User: Which surface does this nanobody cover on its target, a DUF4242 domain-containing protein from Rhodobacterales?

Target: MKYAVYTKWVWPNGVPSAEEMQARHRAVKSKTKAENILWWQIDENTHQSLIVYPSEDAAIEEMAQRDAMRKETIDETGHKMVEETKGPFLSIMADV

Starting nanobody: EVQLVESGGGLVRAGGSLRLSCAASLRPLNLAFYAMGWFRQDPGKEREFVAAIRLVSGKTSYPDSVKGRFTISKDNARNAVYLQMNNLKPEDTAVYYCAVGVFGSSDEDYYVYWGQGTQVTVSS

Co-folded model of the target and the binder:
């Protein structure tokens, strides 16, 4: 069963541009176990993320790498996670 | 988009020094979001990590092969980095590439903009 990881982030100095966020996606795309990673902006200082994993096990296996990469960027930007929720998907429209 | 221009390469005798420069042109980088690094490549071989620096904190990373001999530094006002190469050895002969990445990593896959390279040749 596919697995969702949702997070919400606050950026003291502003959410990076779409170009900057796309550069990060290109850099990680071939390495991630995720089927998709979606980032969207709520306001100047807040973005949200949804990661779609093929299973909970894939999410767990990737956790240490994901946390290490986050920390490296957090040390430079000061952005902070303010929400995290996780769980199995009930449905994804593209799969039906 | 970011364009990178390397300079400072050349021919030097073993034991000598060179200083490479790399400037990002066209627009300023978001310093907190990017890192800069140097890689090198011999013909027919895979690219090898040489140095990286985070642009806000100044944290650096080096492989053992250059540790203590090479120093990366930054000039944020110019969106530029420098590689001071001391005590050069013939095995340091390569084309040296400047790169901008989203992480200050030894893994070249995290680097999203690349320069065209500058030749460094170390003679015996």
């Amino acid at each position: 069963m596919k697995y969702a990881v949702y997070t919400k982030w606050v950026w003291p100095n502003g959410v990076p541009s779409a170009e900057e966020m796309q550069a990060r996606h290109r850099a990680v795309k071939s390495k991630t176990k995720a089927e998709n990673i979606l980032w969207w902006q709520i306001d100047e200082n807040t973005h949200q993320s949804l990661i779609v994993y093929p299973s909970e096990d894939a999410a767990i296996e990737e956790m240490a790498q994901r946390d290490a990469m986050r920390k490296e960027t957090i040390d430079e930007t000061g952005h902070k996670m303010v929400e995290e929720t996780k769980g199995p998907f009930l449905s994804i429209m593209a799969d039906v | 988009e970011v364009q990178l221009v390397e300079s400072g390469g050349g021919l030097v005798r073993a034991g000598g020094s060179l200083r490479l420069s790399c400037a990002a042109s066209l627009r300023p980088l978001n310093l907190a979001f990017y890192a800069m690094g140097w890689f090198r490549q011999d013909p027919g071989k895979e690219r090898e990590f040489v140095a990286a620096i985070r642009l806000v904190s100044g944290k650096t990373s080096y492989p053992d092969s250059v540790k203590g001999r090479f120093t990366i530094s930054k000039d944020n006002a110019r969106n530029a980095v420098y590689l001071q190469m001391n005590n050069l050895k013939p095995e340091d002969t390569a084309v040296y590439y400047c790169a901008v990445g989203v992480f200050g990593s030894s893994d070249e896959d995290y680097y999203v903009y690349w320069g065209q390279g500058t030749q460094v040749t170390v003679s015996s």

Expert: Mainly two helical stretches of the target, Glu19 to Lys31 and Met69 to Thr77, with nearby loop residue Pro16. Numbering runs sequentially along each chain rather than by an antibody scheme. All structures and outcomes here are computed predictions about the interface, not measurements.

User: In the binder, CDR1's Asn30 hydrogen-bonds to target Glu20, and CDR2's Arg54 lies against target Glu72 and Glu76, forming a salt bridge with Glu72. Does Asn30→Thr with Arg54→Ile weaken or strengthen the grip?

Expert: It weakens the predicted grip, and no reliable pose emerges. Both swaps shorten polar side chains facing glutamates, but neither can be blamed alone.

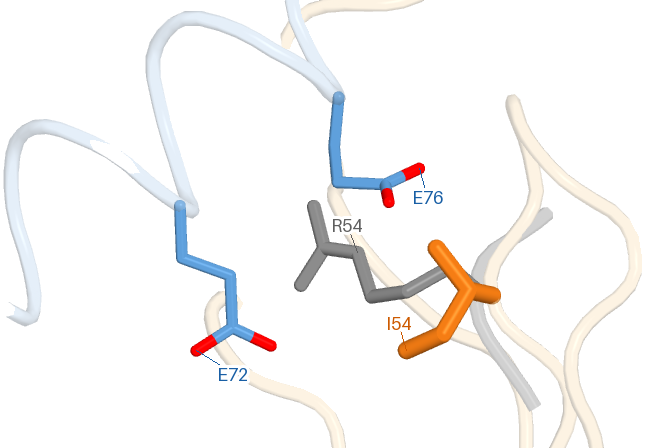
Arg54→Ile near target Glu72 and Glu76, with the old side chain gray, the new one orange and target residues blue. Here and below, any dashes link polar atoms that lie close in one sampled model; the text counts only contacts that most of the models share.

User: Binder Ala32 touches target Glu76 and Thr77, while CDR3's Phe103 meets target Arg24, Met69 and Glu72. Does Ala32→Asn with Phe103→Ile make it stickier?

Expert: No, less sticky in the prediction, with an uncertain placement. Asparagine may crowd a tight spot, or isoleucine may cover less than the ring.

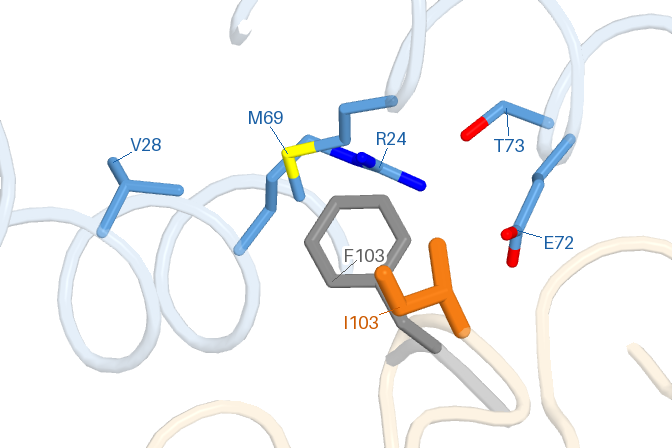
Phe103→Ile among target Arg24, Val28, Met69, Glu72 and Thr73.

User: Binder Val56 makes a backbone hydrogen bond with target Glu76. Does Val56→Gly undermine what already works?

Expert: Yes, predicted binding suffers and the docking is doubtful. Glycine keeps the backbone atoms, so its flexibility may be the problem.

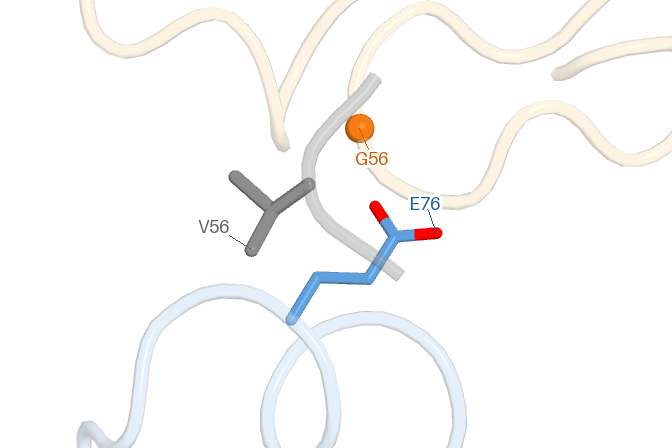
Val56→Gly beside target Glu76.

User: Binder Asp107 forms a salt bridge with target Lys31. I need something at least as good as the best design so far. Does Asp107→Glu clear that bar?

Expert: No, it is predicted to fall short, with no dependable pose. The charge is unchanged, so the added length may fit poorly.

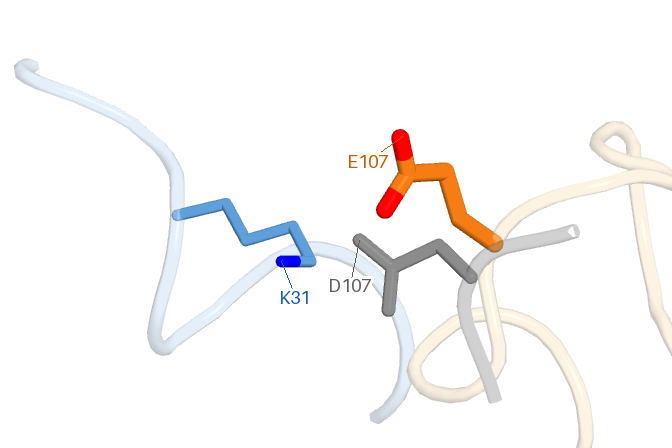
Asp107→Glu near target Lys31, with the candidate laid onto the earlier design's pose.

User: Back at binder Arg54, beside target Glu72 and Glu76, does Arg54→Trp loosen or tighten the hold?

Expert: Neither, the modelled hold is essentially unchanged, and the starting design stays. Tryptophan rests against Glu76 but gives up Glu72, while binder Asn30 and Phe33 lose packing with target Glu20. The salt bridge seems dispensable here, perhaps because a broad ring compensates.

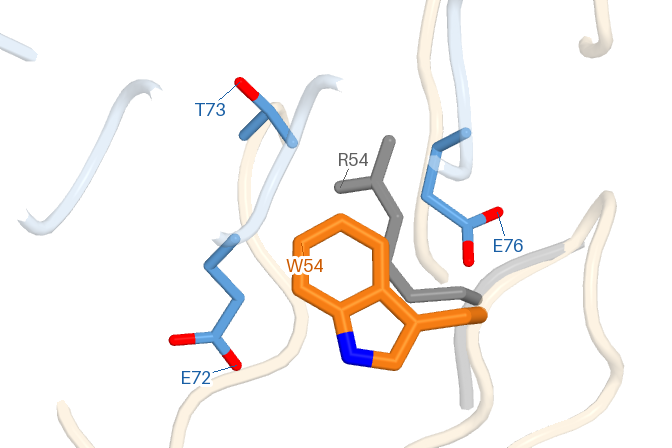
Arg54→Trp beside target Glu72, Thr73 and Glu76.

User: Binder Phe33 nestles among target Pro16, Glu20, Met21 and Arg24. Is Phe33→Asp stickier?

Expert: No, it is predicted to be far less sticky, and no convincing complex forms. Aspartate probably strips away nonpolar packing while bringing negative charge near Glu20.

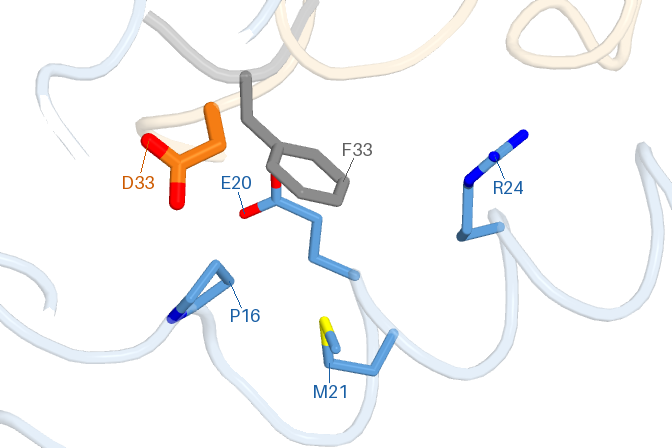
Phe33→Asp among target Pro16, Glu20, Met21 and Arg24.

User: Binder Ser57 has backbone and side-chain hydrogen bonds with target Glu76. Does Ser57→Asp undercut the design?

Expert: Yes, it undercuts predicted binding and leaves the pose unresolved. Aspartate cannot ordinarily donate a hydrogen bond as a hydroxyl does, and likely repels the glutamate.

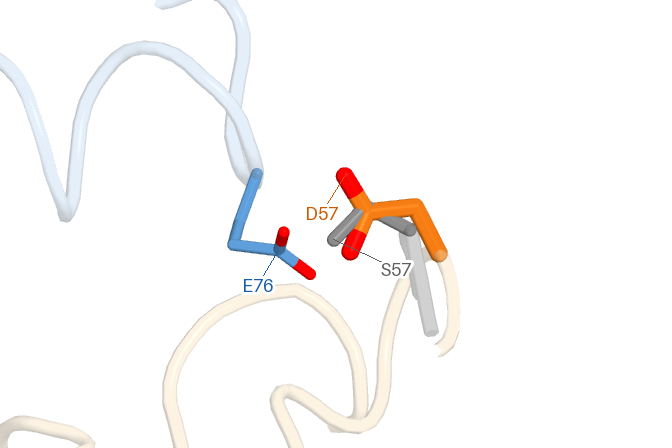
Ser57→Asp near target Glu76, with the candidate laid onto the earlier design's pose.

User: Binder Tyr34 leans against target Glu20. Does Tyr34→Asn measure up to the best design so far?

Expert: No, it falls short in the prediction, without a trustworthy pose. A small amide probably cannot replace the ring's packing surface.

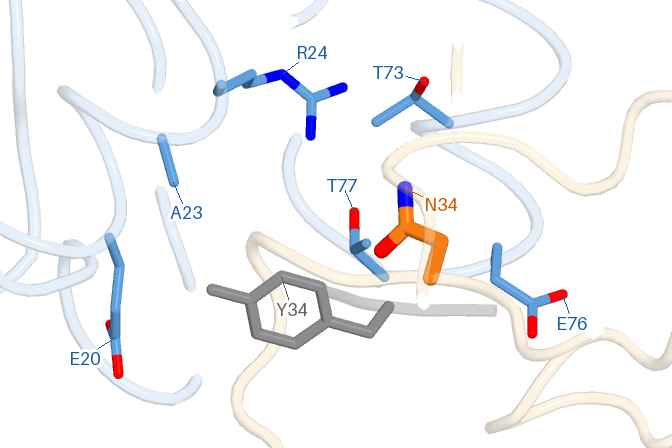
Tyr34→Asn with target Glu20, Ala23, Arg24, Thr73, Glu76 and Thr77.

User: Binder Leu55 only grazes target Glu76. Which way does Leu55→Ile move the grip?

Expert: The computed grip weakens, and the placement is uncertain. So faint a contact doesn't explain this.

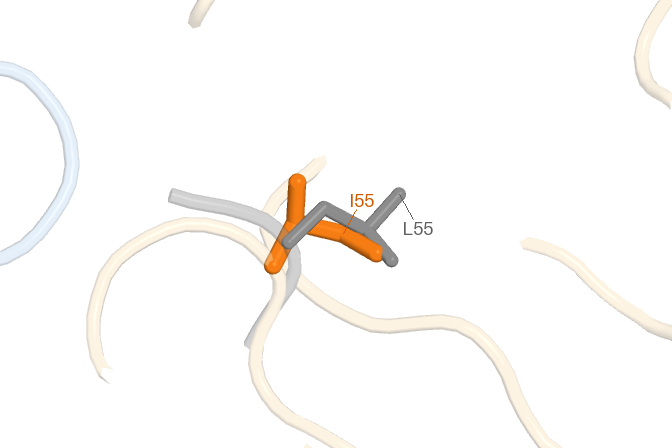
Leu55→Ile, with no target residue close enough to be drawn.

User: Binder Val102 sits against target Arg24. Does Val102→Tyr make this candidate stickier?

Expert: No, less sticky as modelled, with no settled pose. The ring may be too bulky against that helix.

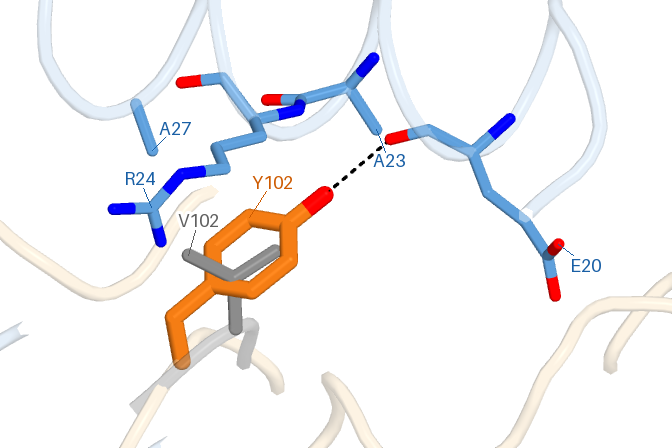
Val102→Tyr near target Glu20, Ala23, Arg24 and Ala27.

User: Binder Asn30 bonds to target Glu20, and binder Val112 touches target Ala23. Does Asn30→Ile with Val112→Leu undermine the design?

Expert: Yes, expected binding drops and the docking is unreliable. Losing the amide or crowding Ala23 could each be responsible.

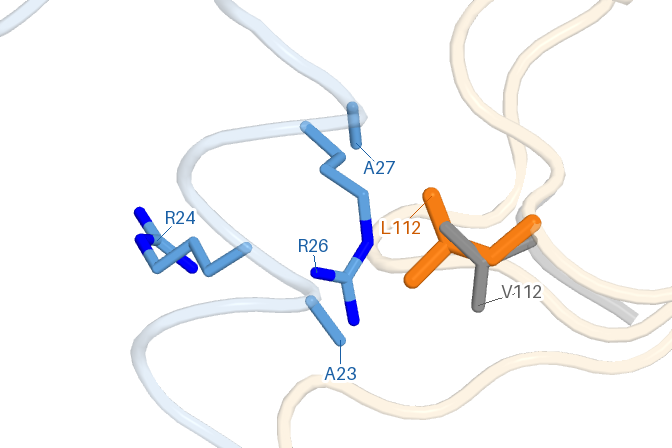
Val112→Leu near target Ala23, Arg24, Arg26 and Ala27.

User: Met36, in the binder's CDR1, has no consistent target contact. Does Met36→Arg reach the standard of the best design so far?

Expert: Yes, it is predicted to surpass it, and is carried forward. Arginine makes no lasting contact either, but binder Ala32 now reaches target Trp11, and binder Tyr34 touches and hydrogen-bonds to target Glu72. Binder Asn30 and Tyr110 lose packing with target Glu20 and Ala27, respectively. The benefit looks indirect, perhaps through loop positioning.

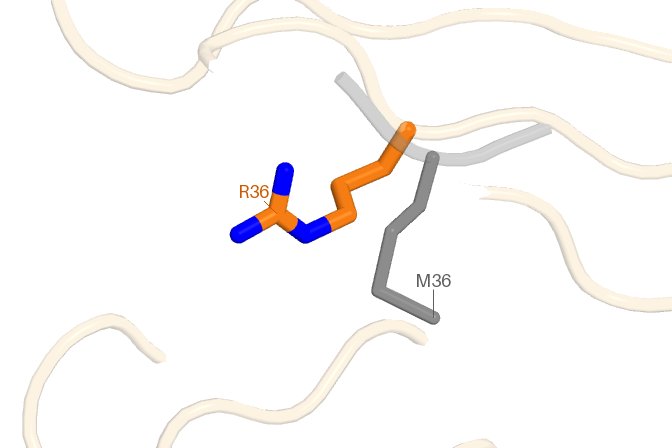
Met36→Arg, with no target residue near enough to be drawn.

User: Binder Phe103 now touches target Met69 and Glu72, and binder Gly104 makes a backbone hydrogen bond with Glu72. Does Phe103→Tyr with Gly104→Leu weaken or strengthen the grip?

Expert: It greatly strengthens the predicted grip, and both swaps stay. Tyrosine lies against target Arg24 and Met69, while leucine keeps the backbone bond and adds packing against Glu72. Binder Asn30 also regains packing with target Glu20, trading a backbone bond there for a side-chain one. Fuller coverage of the helices probably helps, though the credit cannot be divided.

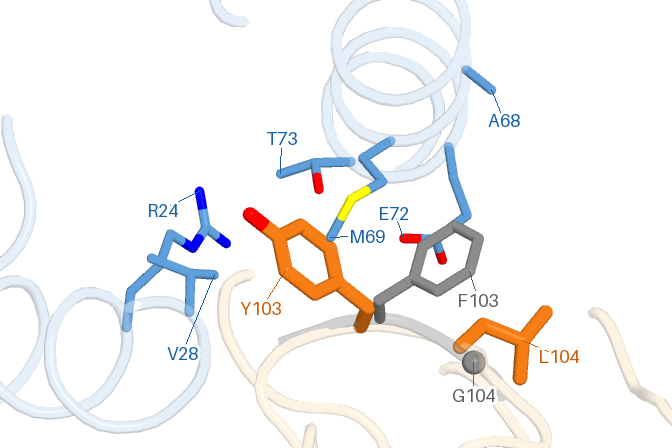
Phe103→Tyr and Gly104→Leu among target Arg24, Val28, Ala68, Met69, Glu72 and Thr73.

User: In that design, binder Tyr34 touches only target Glu20. Does Tyr34→Phe make it stickier?

Expert: Yes, stickier in the prediction, and this becomes the best design so far. The ring meets target Glu20 and Ala23, and binder Phe33 extends to target Trp11 and Thr73, although binder Val102 loses a backbone bond with target Arg24. Considering the asparagine result, the ring seems to matter and the hydroxyl seems expendable.

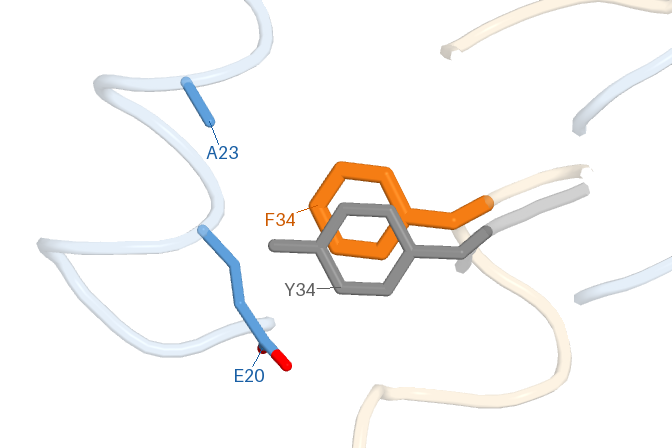
Tyr34→Phe beside target Glu20 and Ala23.

User: Binder Phe33 now contacts target Trp11, Pro16, Glu20, Met21, Arg24 and Thr73, with a backbone bond to Arg24. Does Phe33→Leu undermine that?

Expert: Yes, predicted binding declines. Leucine keeps the backbone bond but fits against only Pro16 and Glu20, and binder Leu104 loses its packing with target Glu72. Being hydrophobic is apparently not enough to fill this site.

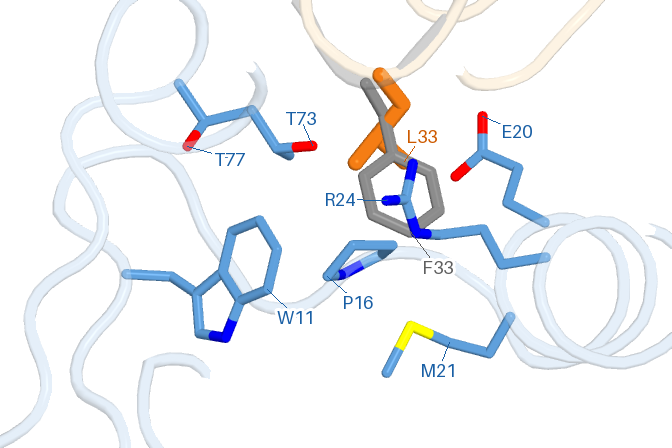
Phe33→Leu among target Trp11, Pro16, Glu20, Met21, Arg24, Thr73 and Thr77.

User: Binder Phe33 occupies that same site, and binder Arg54 now forms salt bridges with target Glu72 and Glu76. Does Phe33→Tyr with Arg54→Lys at least match the best design so far?

Expert: No, it is predicted to fall far short. Tyrosine touches only target Thr77, lysine keeps only the Glu76 bridge, and binder Arg27 loses its bridge to target Glu19. The hydroxyl may force the ring out of its site, but lysine could share the blame.

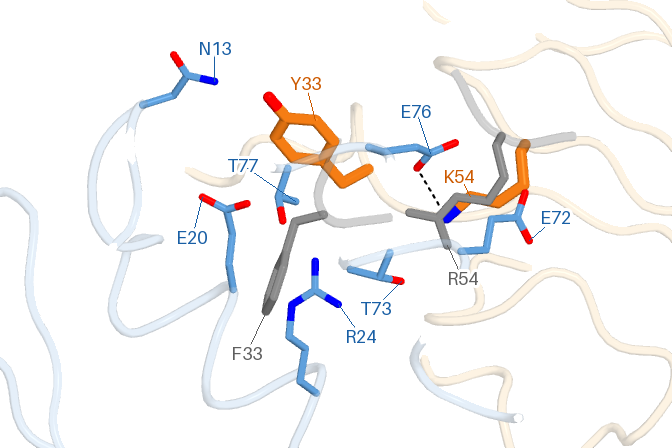
Phe33→Tyr and Arg54→Lys with target Asn13, Glu20, Arg24, Glu72, Thr73, Glu76 and Thr77.

User: Binder Phe34 covers target Glu20 and Ala23, and binder Tyr110 lies along target Lys31 and Met69. What does Phe34→Val with Tyr110→Ser do to the grip?

Expert: It sharply weakens the computed grip, leaving no credible pose. Removing two rings probably costs considerable packing, in unknown shares.

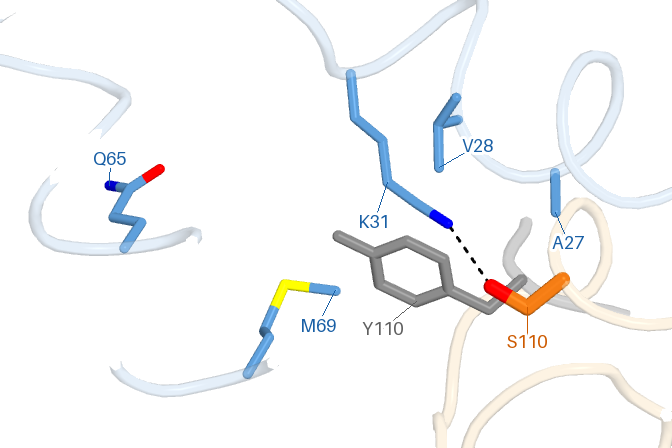
Tyr110→Ser near target Ala27, Val28, Lys31, Gln65 and Met69.

User: Which design comes out best overall?

Expert: The one carrying Tyr34→Phe, Met36→Arg, Phe103→Tyr and Gly104→Leu. It is predicted to bind far better than the start, with a confidently modelled interface.

Final nanobody: EVQLVESGGGLVRAGGSLRLSCAASLRPLNLAFFARGWFRQDPGKEREFVAAIRLVSGKTSYPDSVKGRFTISKDNARNAVYLQMNNLKPEDTAVYYCAVGVYLSSDEDYYVYWGQGTQVTVSS

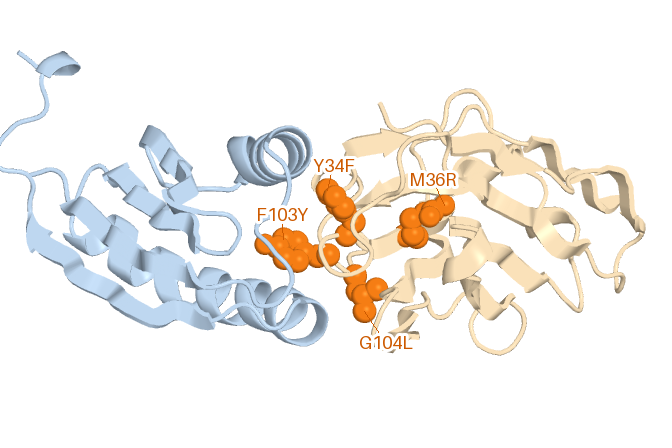
The whole final complex, with the target pale blue, the binder pale orange and side chains that differ from the start as orange spheres.

User: What does this target want from a binder?

Expert: The predictions favor phenylalanine at binder position 33, filling the site around target Trp11, Pro16, Met21 and Arg24, and another at 34 over target Glu20 and Ala23. They favor binder Tyr103 and Leu104 as a pair against target Met69 and Glu72, and binder Arg36, apparently indirectly.

Around this packing, the best model pairs binder Arg27 with target Glu19, binder Asp107 and Asp109 with target Lys31, and binder Val56 and Ser57 with target Glu76. Binder position 54 accepts arginine or, as tested in the starting design, tryptophan.

The predictions argue against shrinking the binder's interface rings, placing aspartate at 33 or 57 near target glutamates, using glycine at 56 or putting a bulky ring at 102. Even the conservative Leu55→Ile and Asp107→Glu are disfavored, which suggests that shape matters here alongside charge and hydrophobicity.